# Side-chain replacements in a minibinder against a bacterial glutathione peroxidase

The starting design is an 82-residue helical minibinder that lies against a bacterial glutathione peroxidase. All structures and binding effects described here are computed, and none has been measured.

Target sequence: MTRTFILAALSGVLVGAGASCQSAPSATSTPQTATMSDQPTTAAAQGSVYDFTVTSLDSKPVDLEQYRGKKLLIVNTASECGYTKQYKGLEELAKARAGKLVVLGFPCNQFGGQEPGTATEIASFCEKNFGVTFPLMAKVDVKGDGATPLYKYLKTQTGEEPKWNFSKYLIDEKGKVVKFYPSGVEPMSTELLADIDKA

Starting binder sequence: GVSDLWEGLEFIEEIGPDDPDYEEQLIFKYGQLQRKLAESQRRLASPRSSRRKKREYREDIREIKEMMERVEELYREWLAAQ

The predicted pose of the binder on its target:
């Protein structure tokens, strides 16, 4: 009886979750040929998110300086999570605030093993299931001693590190970390929109 | 091992049945467990697997089934509370 209910509910949810997908290429055109997993060791001392260089999902350097003057929403993501539907809302947000806000996705497998795929598999999933046009980065660690320097910096600025998939950090147009949002805060929620739009 | 699978179940228990995403988390978790079960069962049945690896797959299968029973219980409880 219980197994029948779960199987029926799974069919309904999976159909709804696969409505659209697209991954966007990195927007950067930097002249750098730096190593793909290069992590700036001094970025935590620089005091700005824009001082970091990260690696895109397609293995290109992404100097965050290119986003100077724009707000950022930094999100750790996963393909096999009950929150994975948030990709749709993140894409809506990225489009609705284009020119003012950039959404940056960081695939991470540290929470329940819910992002086990390779970069190619992650890109294919996003293409098939969501119309993602915002930048996706290479899979990284976001908590603990092995966390990428950017995420260590985000923790120092808020006192918060991600506790699950789809945790979010809001960065103001000066590169300062403004706020941390736990996984359950939807991308198009009143709270998050108000914080992004604050003058 | 299966420690990541247990971690995901612990997260669902931590957010609790009042979370608006609780049902969807249970559905996705059950699907993940079904895929992992099928994978472990295939590897156990393979003539290429060593005796040591077969013991590991049997242990994984036992734990995955245990987690599936727990998810079924949580879903039944959640449904009854609606």
């Amino acid at each position: 009886m219980t197994r029948t209910f779960i199987l029926a509910a799974l069919s309904g949810v999976l159909v709804g979750a696969g409505a659209s997908c697209q991954s966007a290429p990195s927007a950067t055109s930097t002249p750098q040929t730096a190593t793909m997993s290069d992590q700036p060791t001094t970025a935590a001392a620089q005091g700005s998110v824009y001082d970091f260089t990260v690696t895109s999902l397609d293995s290109k350097p992404v100097d965050l300086e290119q986003y100077r003057g724009k707000k950022l929403l930094i999100v750790n993501t996963a393909s096999e999570c009950g929150y994975t539907k948030q990709y749709k809302g993140l894409e809506e947000l990225a489009k609705a605030r284009a020119g003012k806000l950039v959404v940056l996705g960081f695939p991470c497998n540290q929470f329940g093993g819910q992002e086990p795929g390779t970069a190619t598999e992650i890109a294919s999933f996003c293409e098939k299931n969501f119309g993602v046009t915002f930048p996706l980065m290479a899979k990284v660690d976001v908590k603990g001693d092995g966390a990428t320097p950017l995420y260590k910096y985000l923790k120092t600025q808020t006192g918060e590190e991600p506790k699950w998939n789809f945790s979010k950090y809001l960065i103001d147009e000066k590169g300062k970390v403004v706020k941390f949002y736990p996984s359950g805060v939807e991308p198009m929620s009143t709270e998050l929109l108000a914080d992004i739009d604050k003058a | 091992g299966v420690s990541d699978l247990w971690e995901g179940l612990e997260f669902i228990e931590e957010i609790g049945p009042d979370d608006p995403d609780y049902e969807e988390q249970l559905i996705f978790k059950y699907g993940q467990l079904q895929r992992k079960l099928a994978e472990s069962q295939r590897r156990l049945a393979s003539p290429r697997s060593s005796r040591r690896k077969k013991r590991e797959y049997r242990e994984d299968i036992r734990e995955i089934k245990e987690m599936m029973e727990r998810v079924e219980e949580l879903y039944r409880e959640w449904l009854a509370a609606q």

The binder's first helix faces the target's loops: Asp4 and Glu7 meet target Gly112, Glu7 pairs with target Lys143, and Phe11 rests against target Tyr83 and Trp164. Binder Asp21, in a loop, and Glu24, in the second helix, form salt bridges with target Lys85. The second and third helices also meet a largely hydrophobic stretch near the target's N-terminus.

Each design makes one replacement in the template, meaning the best design so far, and is compared with it.

## Design 1: Tyr75Phe

The predicted affinity with Tyr75Phe about equals that of the template. Tyr75, in the binder's third helix, leans on target Phe5 and Ile6. With its hydroxyl removed, the pose shifts and the ring meets target Leu10 instead. One hydrophobic contact seems to substitute for another, and the template keeps tyrosine.

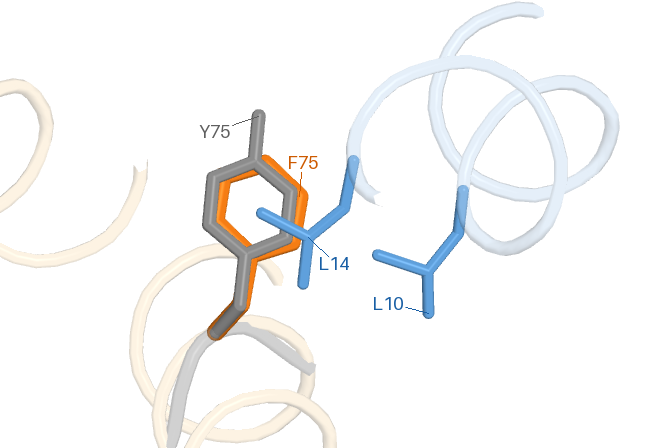
Tyr75Phe near target Leu10 and Leu14, with the old binder laid onto the new pose, the old side chain gray, the new one orange and target residues blue. Dashes in these pictures mark polar contacts in a single prediction; the text counts only contacts that most of the models share.

## Design 2: Phe28Leu

With Phe28Leu, modelled binding drops. Phe28, in the second helix, touches target Val13, Cys81 and Gly82, linking the N-terminal stretch to a loop. The leucine variant cannot be placed reliably, so its contacts are unknown. A smaller side chain may be unable to span these surfaces, and phenylalanine stays.

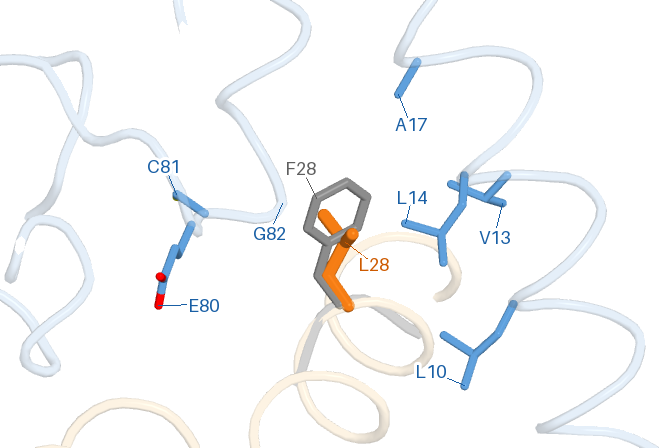
Phe28Leu laid onto the earlier pose, with target residues including Val13, Cys81 and Gly82.

## Design 3: Glu72Leu

Glu72Leu brings no real change in expected affinity. Glu72, in the third helix, forms a salt bridge with target Arg3 and touches target Ile6. Leucine sits against target Ala9 and Leu10 in a shifted pose. Arg3 now meets binder Glu23 and Ile27, while binder Phe28 reaches target Glu80. The gains and losses appear to cancel, and the template is unchanged.

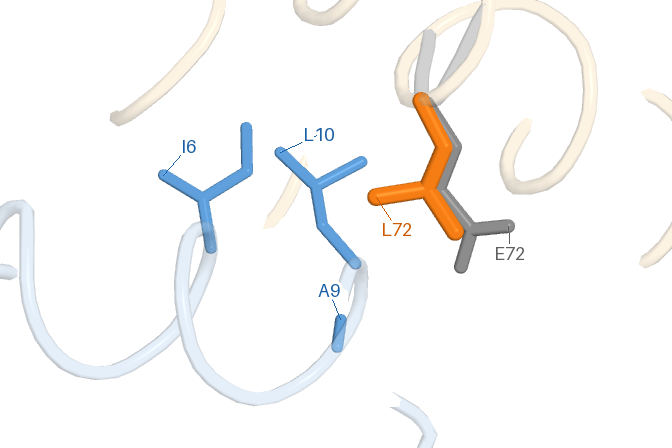
Glu72Leu with target Ile6, Ala9 and Leu10, the old binder laid onto the new pose.

## Design 4: Gly8Met

Judged against the template, the Gly8Met variant's predicted hold is far looser. Gly8, in the first helix, only grazes target Gly112 and Trp164, and no dependable pose emerges with methionine. Glycine has no side chain, so it may be what lets the helix approach these loops closely. It is retained.

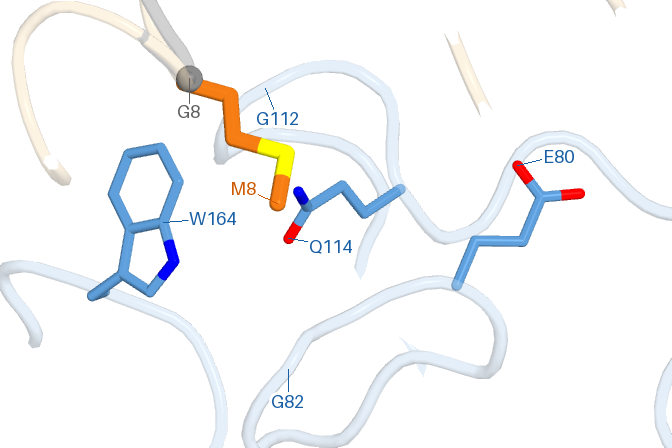
Gly8Met laid onto the earlier pose, with target residues including Gly112, Gln114 and Trp164.

## Design 5: Glu23Lys

The computed affinity with Glu23Lys trails that of the template. Binder Glu23 has no consistent partner on the target, and the lysine variant's placement is uncertain, so contacts do not explain the loss. One possibility is that a positive charge is unwelcome near target Arg3, which Glu23 reaches in the Glu72Leu pose. Glutamate stays.

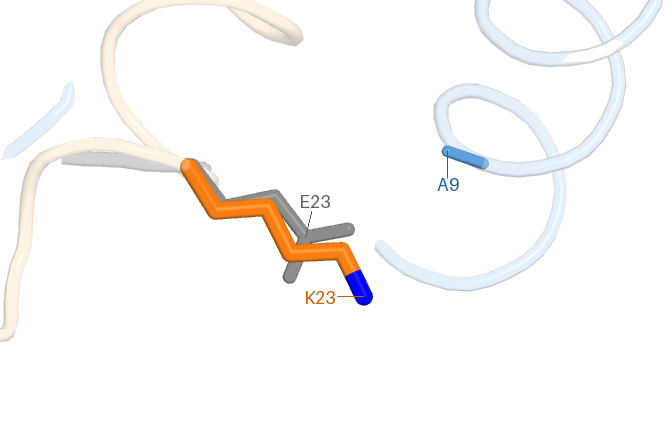
Glu23Lys laid onto the earlier pose, with target Ala9.

## Design 6: Glu72Gln

With Glu72Gln, predicted binding rises. Glutamine keeps glutamate's length but has no charge. It gives up target Arg3 and Ile6, hydrogen-bonds to the backbone of target Ala9 and rests against target Leu10. As the pose shifts, binder Glu24 leaves target Lys85 for Arg3, and binder Ile27 settles against target Arg3 and Leu7.

Leucine also removes the charge without a gain, so neutrality alone is probably not the explanation. The new hydrogen bond or the wider rearrangement may contribute. This design becomes the template.

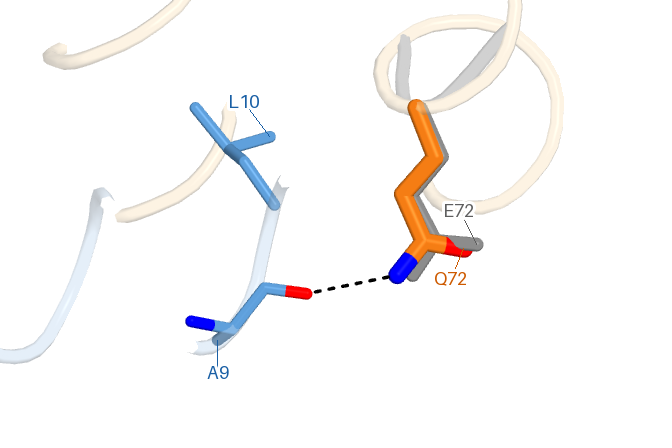
Glu72Gln with target Ala9 and Leu10, the old binder laid onto the new pose.

## Design 7: Asp4Glu

Asp4Glu leaves the expected affinity about where it is. Binder Asp4 lies against target Gly112 and Gly113, whereas the longer glutamate touches only Gly112. The charge is preserved, and the exact fit against these glycines seems to matter little. The template keeps aspartate.

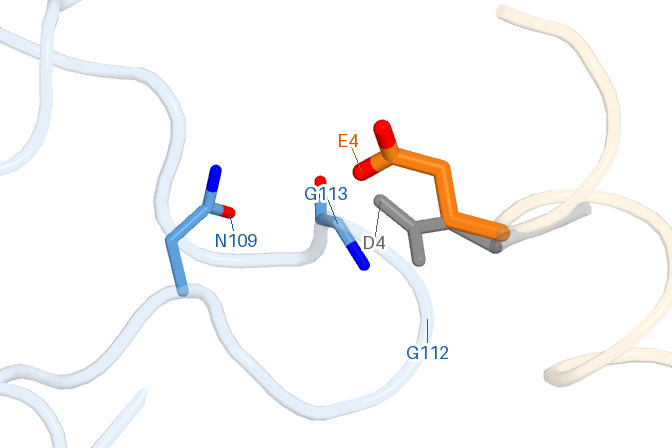
Asp4Glu beside target Asn109, Gly112 and Gly113.

## Design 8: Glu24Asp

Compared with the template, the Glu24Asp variant has a firmer modelled hold. Binder Glu24 pairs with target Arg3 and touches target Gly82. Aspartate, one methylene shorter, forms salt bridges with both Arg3 and target Lys85.

Elsewhere, binder Phe28 loses its contact with target Glu80, and binder Gln72 loses its hydrogen bond to target Ala9. A carboxylate placed between the positive groups plausibly outweighs those losses. Asp24 joins Gln72 in the template.

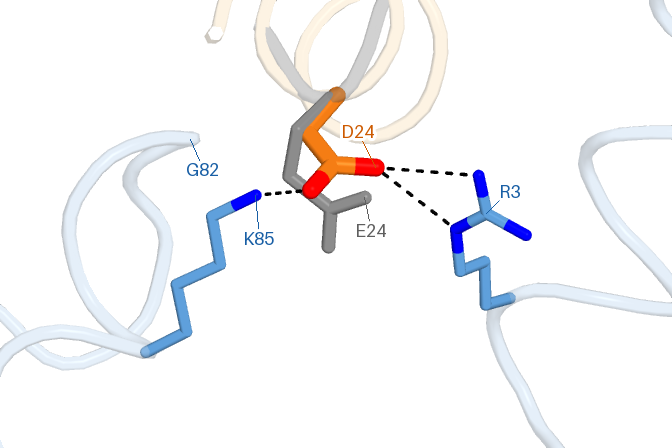
Glu24Asp with target Arg3, Gly82 and Lys85.

## Design 9: Lys29Phe

The predicted affinity with Lys29Phe exceeds that of the template. Lys29, in the second helix, makes no lasting contact with the target. Phenylalanine only brushes target Gln114, but binder Gln32 gains a hydrogen bond to that same residue. The ring's own contact seems too light to explain the gain, so it may act by helping its neighbors settle. Phe29 is carried forward.

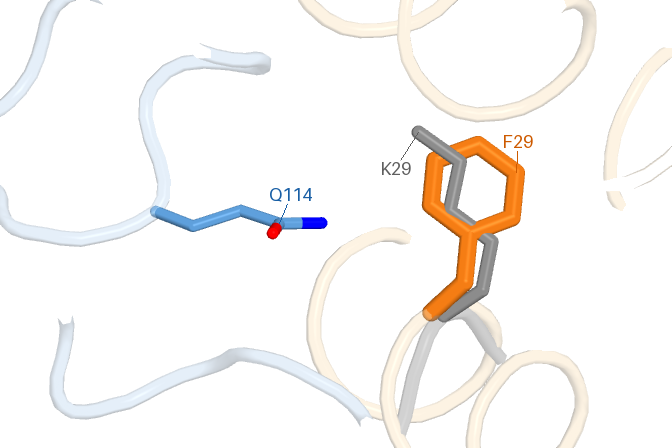
Lys29Phe beside target Gln114.

## Design 10: Arg35Ile

With Arg35Ile, computed binding drops steeply. Arg35, farther along the second helix, forms a salt bridge with target Glu80. Isoleucine is short and uncharged, and touches target Met1 instead. Binder Asp4 also loses target Gly112 and Gly113, and binder Gln32 loses its hydrogen bond to the Gly112 backbone.

New contacts from binder Asp19 to target Tyr83 and from binder Phe28 to Glu80 do not compensate. The salt bridge probably anchors this end of the interface, and arginine stays.

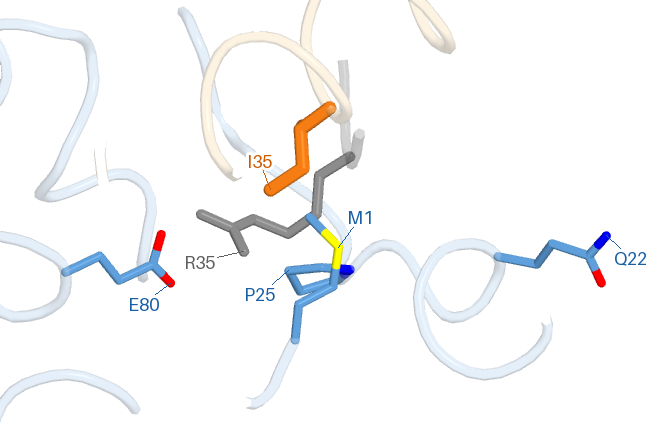
Arg35Ile with target Met1, Gln22, Pro25 and Glu80.

## Design 11: Gln32Ser

Gln32Ser improves on the template's expected affinity. Binder Gln32 hydrogen-bonds to target Gln114 and to the backbone of target Gly112 and Gly113. Serine keeps the bonds to Gly112 and Gln114 and nestles against Gly112.

Binder Asp19 gains a hydrogen bond to target Tyr83, binder Asp24 reaches target Gly82, and binder Phe28 regains target Glu80, although binder Asp4 leaves the glycines. Because a glycine-rich loop exposes its backbone, a short polar side chain may allow a closer approach while still bonding to it. Ser32 enters the template.

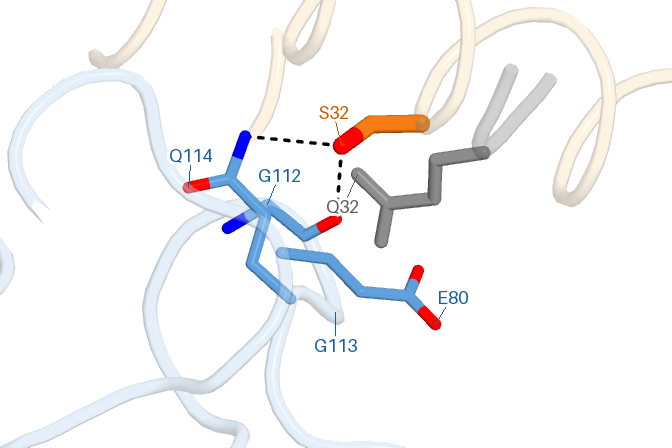
Gln32Ser with target Glu80, Gly112, Gly113 and Gln114.

## Design 12: Asp4Asn

Judged against the template, the Asp4Asn variant's predicted hold is looser. Both side chains only skim target Gln110, so the local contacts do not explain the difference. Farther away, binder Phe28 loses its contact with target Arg3 and its backbone hydrogen bond to target Gln114. Since glutamate is tolerated here in an earlier template, the negative charge may help at a distance. Aspartate stays.

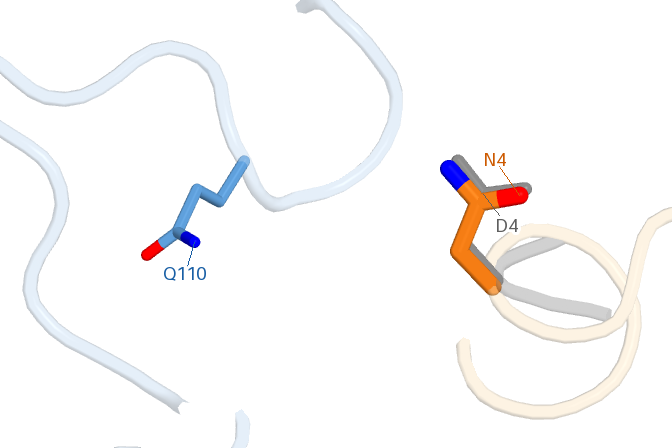
Asp4Asn beside target Gln110.

## Design 13: Gly8Ala

The modelled affinity with Gly8Ala falls far behind that of the template. Binder Gly8 is just within reach of target Trp164, and alanine's methyl group presses against it. The pose shifts, binder Ile27 and Phe28 lose target Arg3, and the Phe28 backbone loses its bond to target Gln114.

Together with the methionine result, this suggests there is no room for a side chain here. Alanine usually suits a helix better than glycine, but a new contact can cost more than it supplies. Glycine is kept.

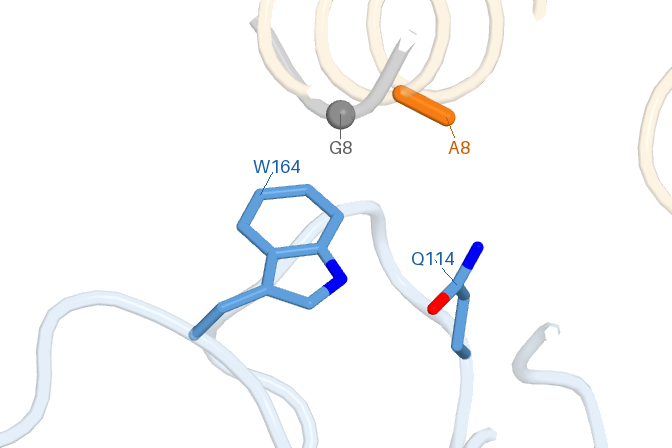
Gly8Ala with target Gln114 and Trp164.

## Design 14: Gln72Met

With Gln72Met, predicted binding holds roughly steady. Binder Gln72 now simply rests against target Leu10, and methionine does the same. In this template, a long, uncharged side chain seems sufficient, whether or not it carries an amide. Glutamine remains.

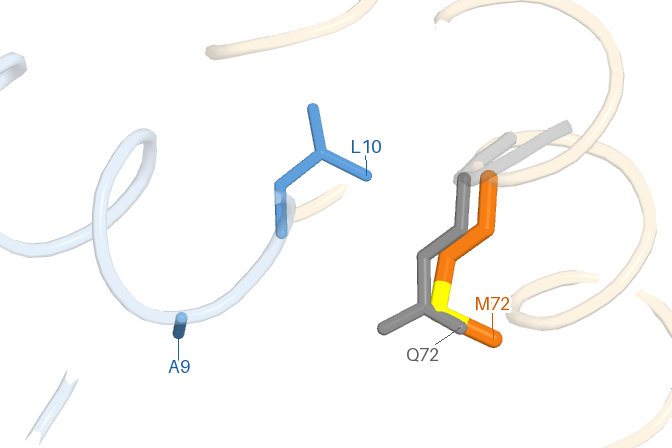
Gln72Met with target Ala9 and Leu10.

## Design 15: Gln25Ser

Gln25Ser lowers the expected affinity. Gln25, in the second helix, lies across target Gly82 and Tyr83, whereas serine hardly reaches Gly82. A new contact between binder Leu5 and target Gly112 does not make up the difference. The swap that helps at binder position 32 probably leaves a gap here, so glutamine stays.

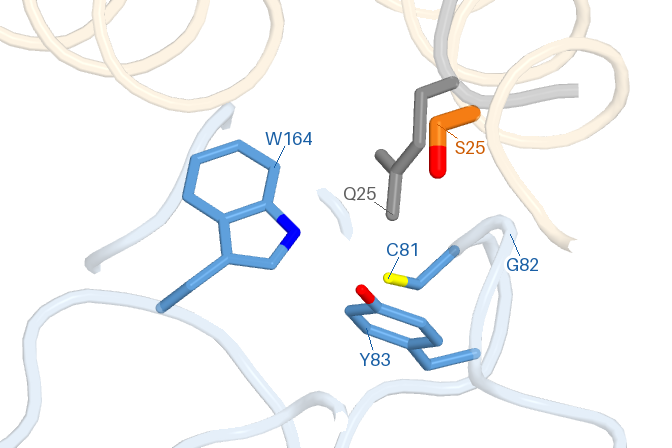
Gln25Ser with target Cys81, Gly82, Tyr83 and Trp164.

## Design 16: Asp24Tyr

Compared with the template, the Asp24Tyr variant has a looser computed hold. Tyrosine touches target Gly82 and Lys85 but cannot reproduce aspartate's salt bridges to target Arg3 and Lys85. Binder Ile27 gains target Leu10, yet both it and binder Phe28 lose Arg3, and the Phe28 backbone bond to target Gln114 disappears. The site appears to need charge more than bulk, and aspartate is retained.

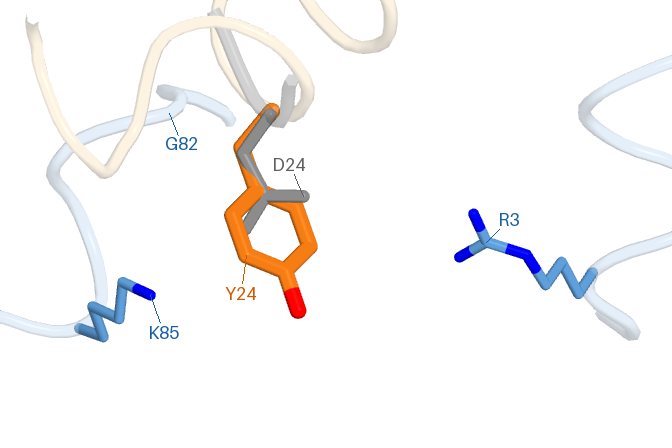
Asp24Tyr with target Arg3, Gly82 and Lys85.

## The final design

The best design overall is Design 11, which carries Glu24Asp + Lys29Phe + Gln32Ser + Glu72Gln. Its predicted binding is far better than that of the starting design, and its interface is modelled with confidence.

Final binder sequence: GVSDLWEGLEFIEEIGPDDPDYEDQLIFFYGSLQRKLAESQRRLASPRSSRRKKREYREDIREIKEMMERVQELYREWLAAQ

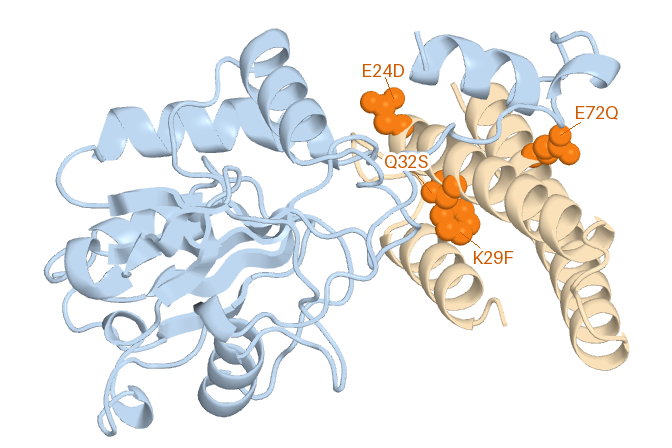
The whole final complex, with the target pale blue, the binder pale orange and the side chains that differ from the start shown as orange spheres.

## What this target wants from a binder

The predictions favor an interface centered on the binder's second helix, with complementary charges. Asp24 pairs with target Arg3 and Lys85, flanked by Glu23 at Arg3 and Asp21 at Lys85, while Arg35 pairs with target Glu80. Between them, the models prefer glutamine at position 25 to cover target Gly82 and Tyr83, phenylalanine at 28 against target Arg3, Glu80 and Cys81, and a small hydrogen-bonding serine at 32 against the Gly112 loop. Phenylalanine is also favored at 29, where it lies against target Trp164 in the final model.

Binder Ile27, Tyr30, Gln72 and Tyr75 cover the hydrophobic stretch from target Ile6 to Leu10. Glutamine or methionine serves at 72, and either aromatic tested at 75 serves in the starting design. In the first helix, the predictions favor an acid at 4 and glycine at 8. Binder Glu7 and Phe11 meet target Lys143 and the Tyr83–Trp164 pair, respectively, although neither is tested by replacement.

Above all, the predictions advise against adding a side chain at binder position 8 or trading Arg35 for a hydrophobic residue. They also disfavor removing or reversing the negative charges at 4, 23 and 24, and shrinking the side chains at 25 and 28.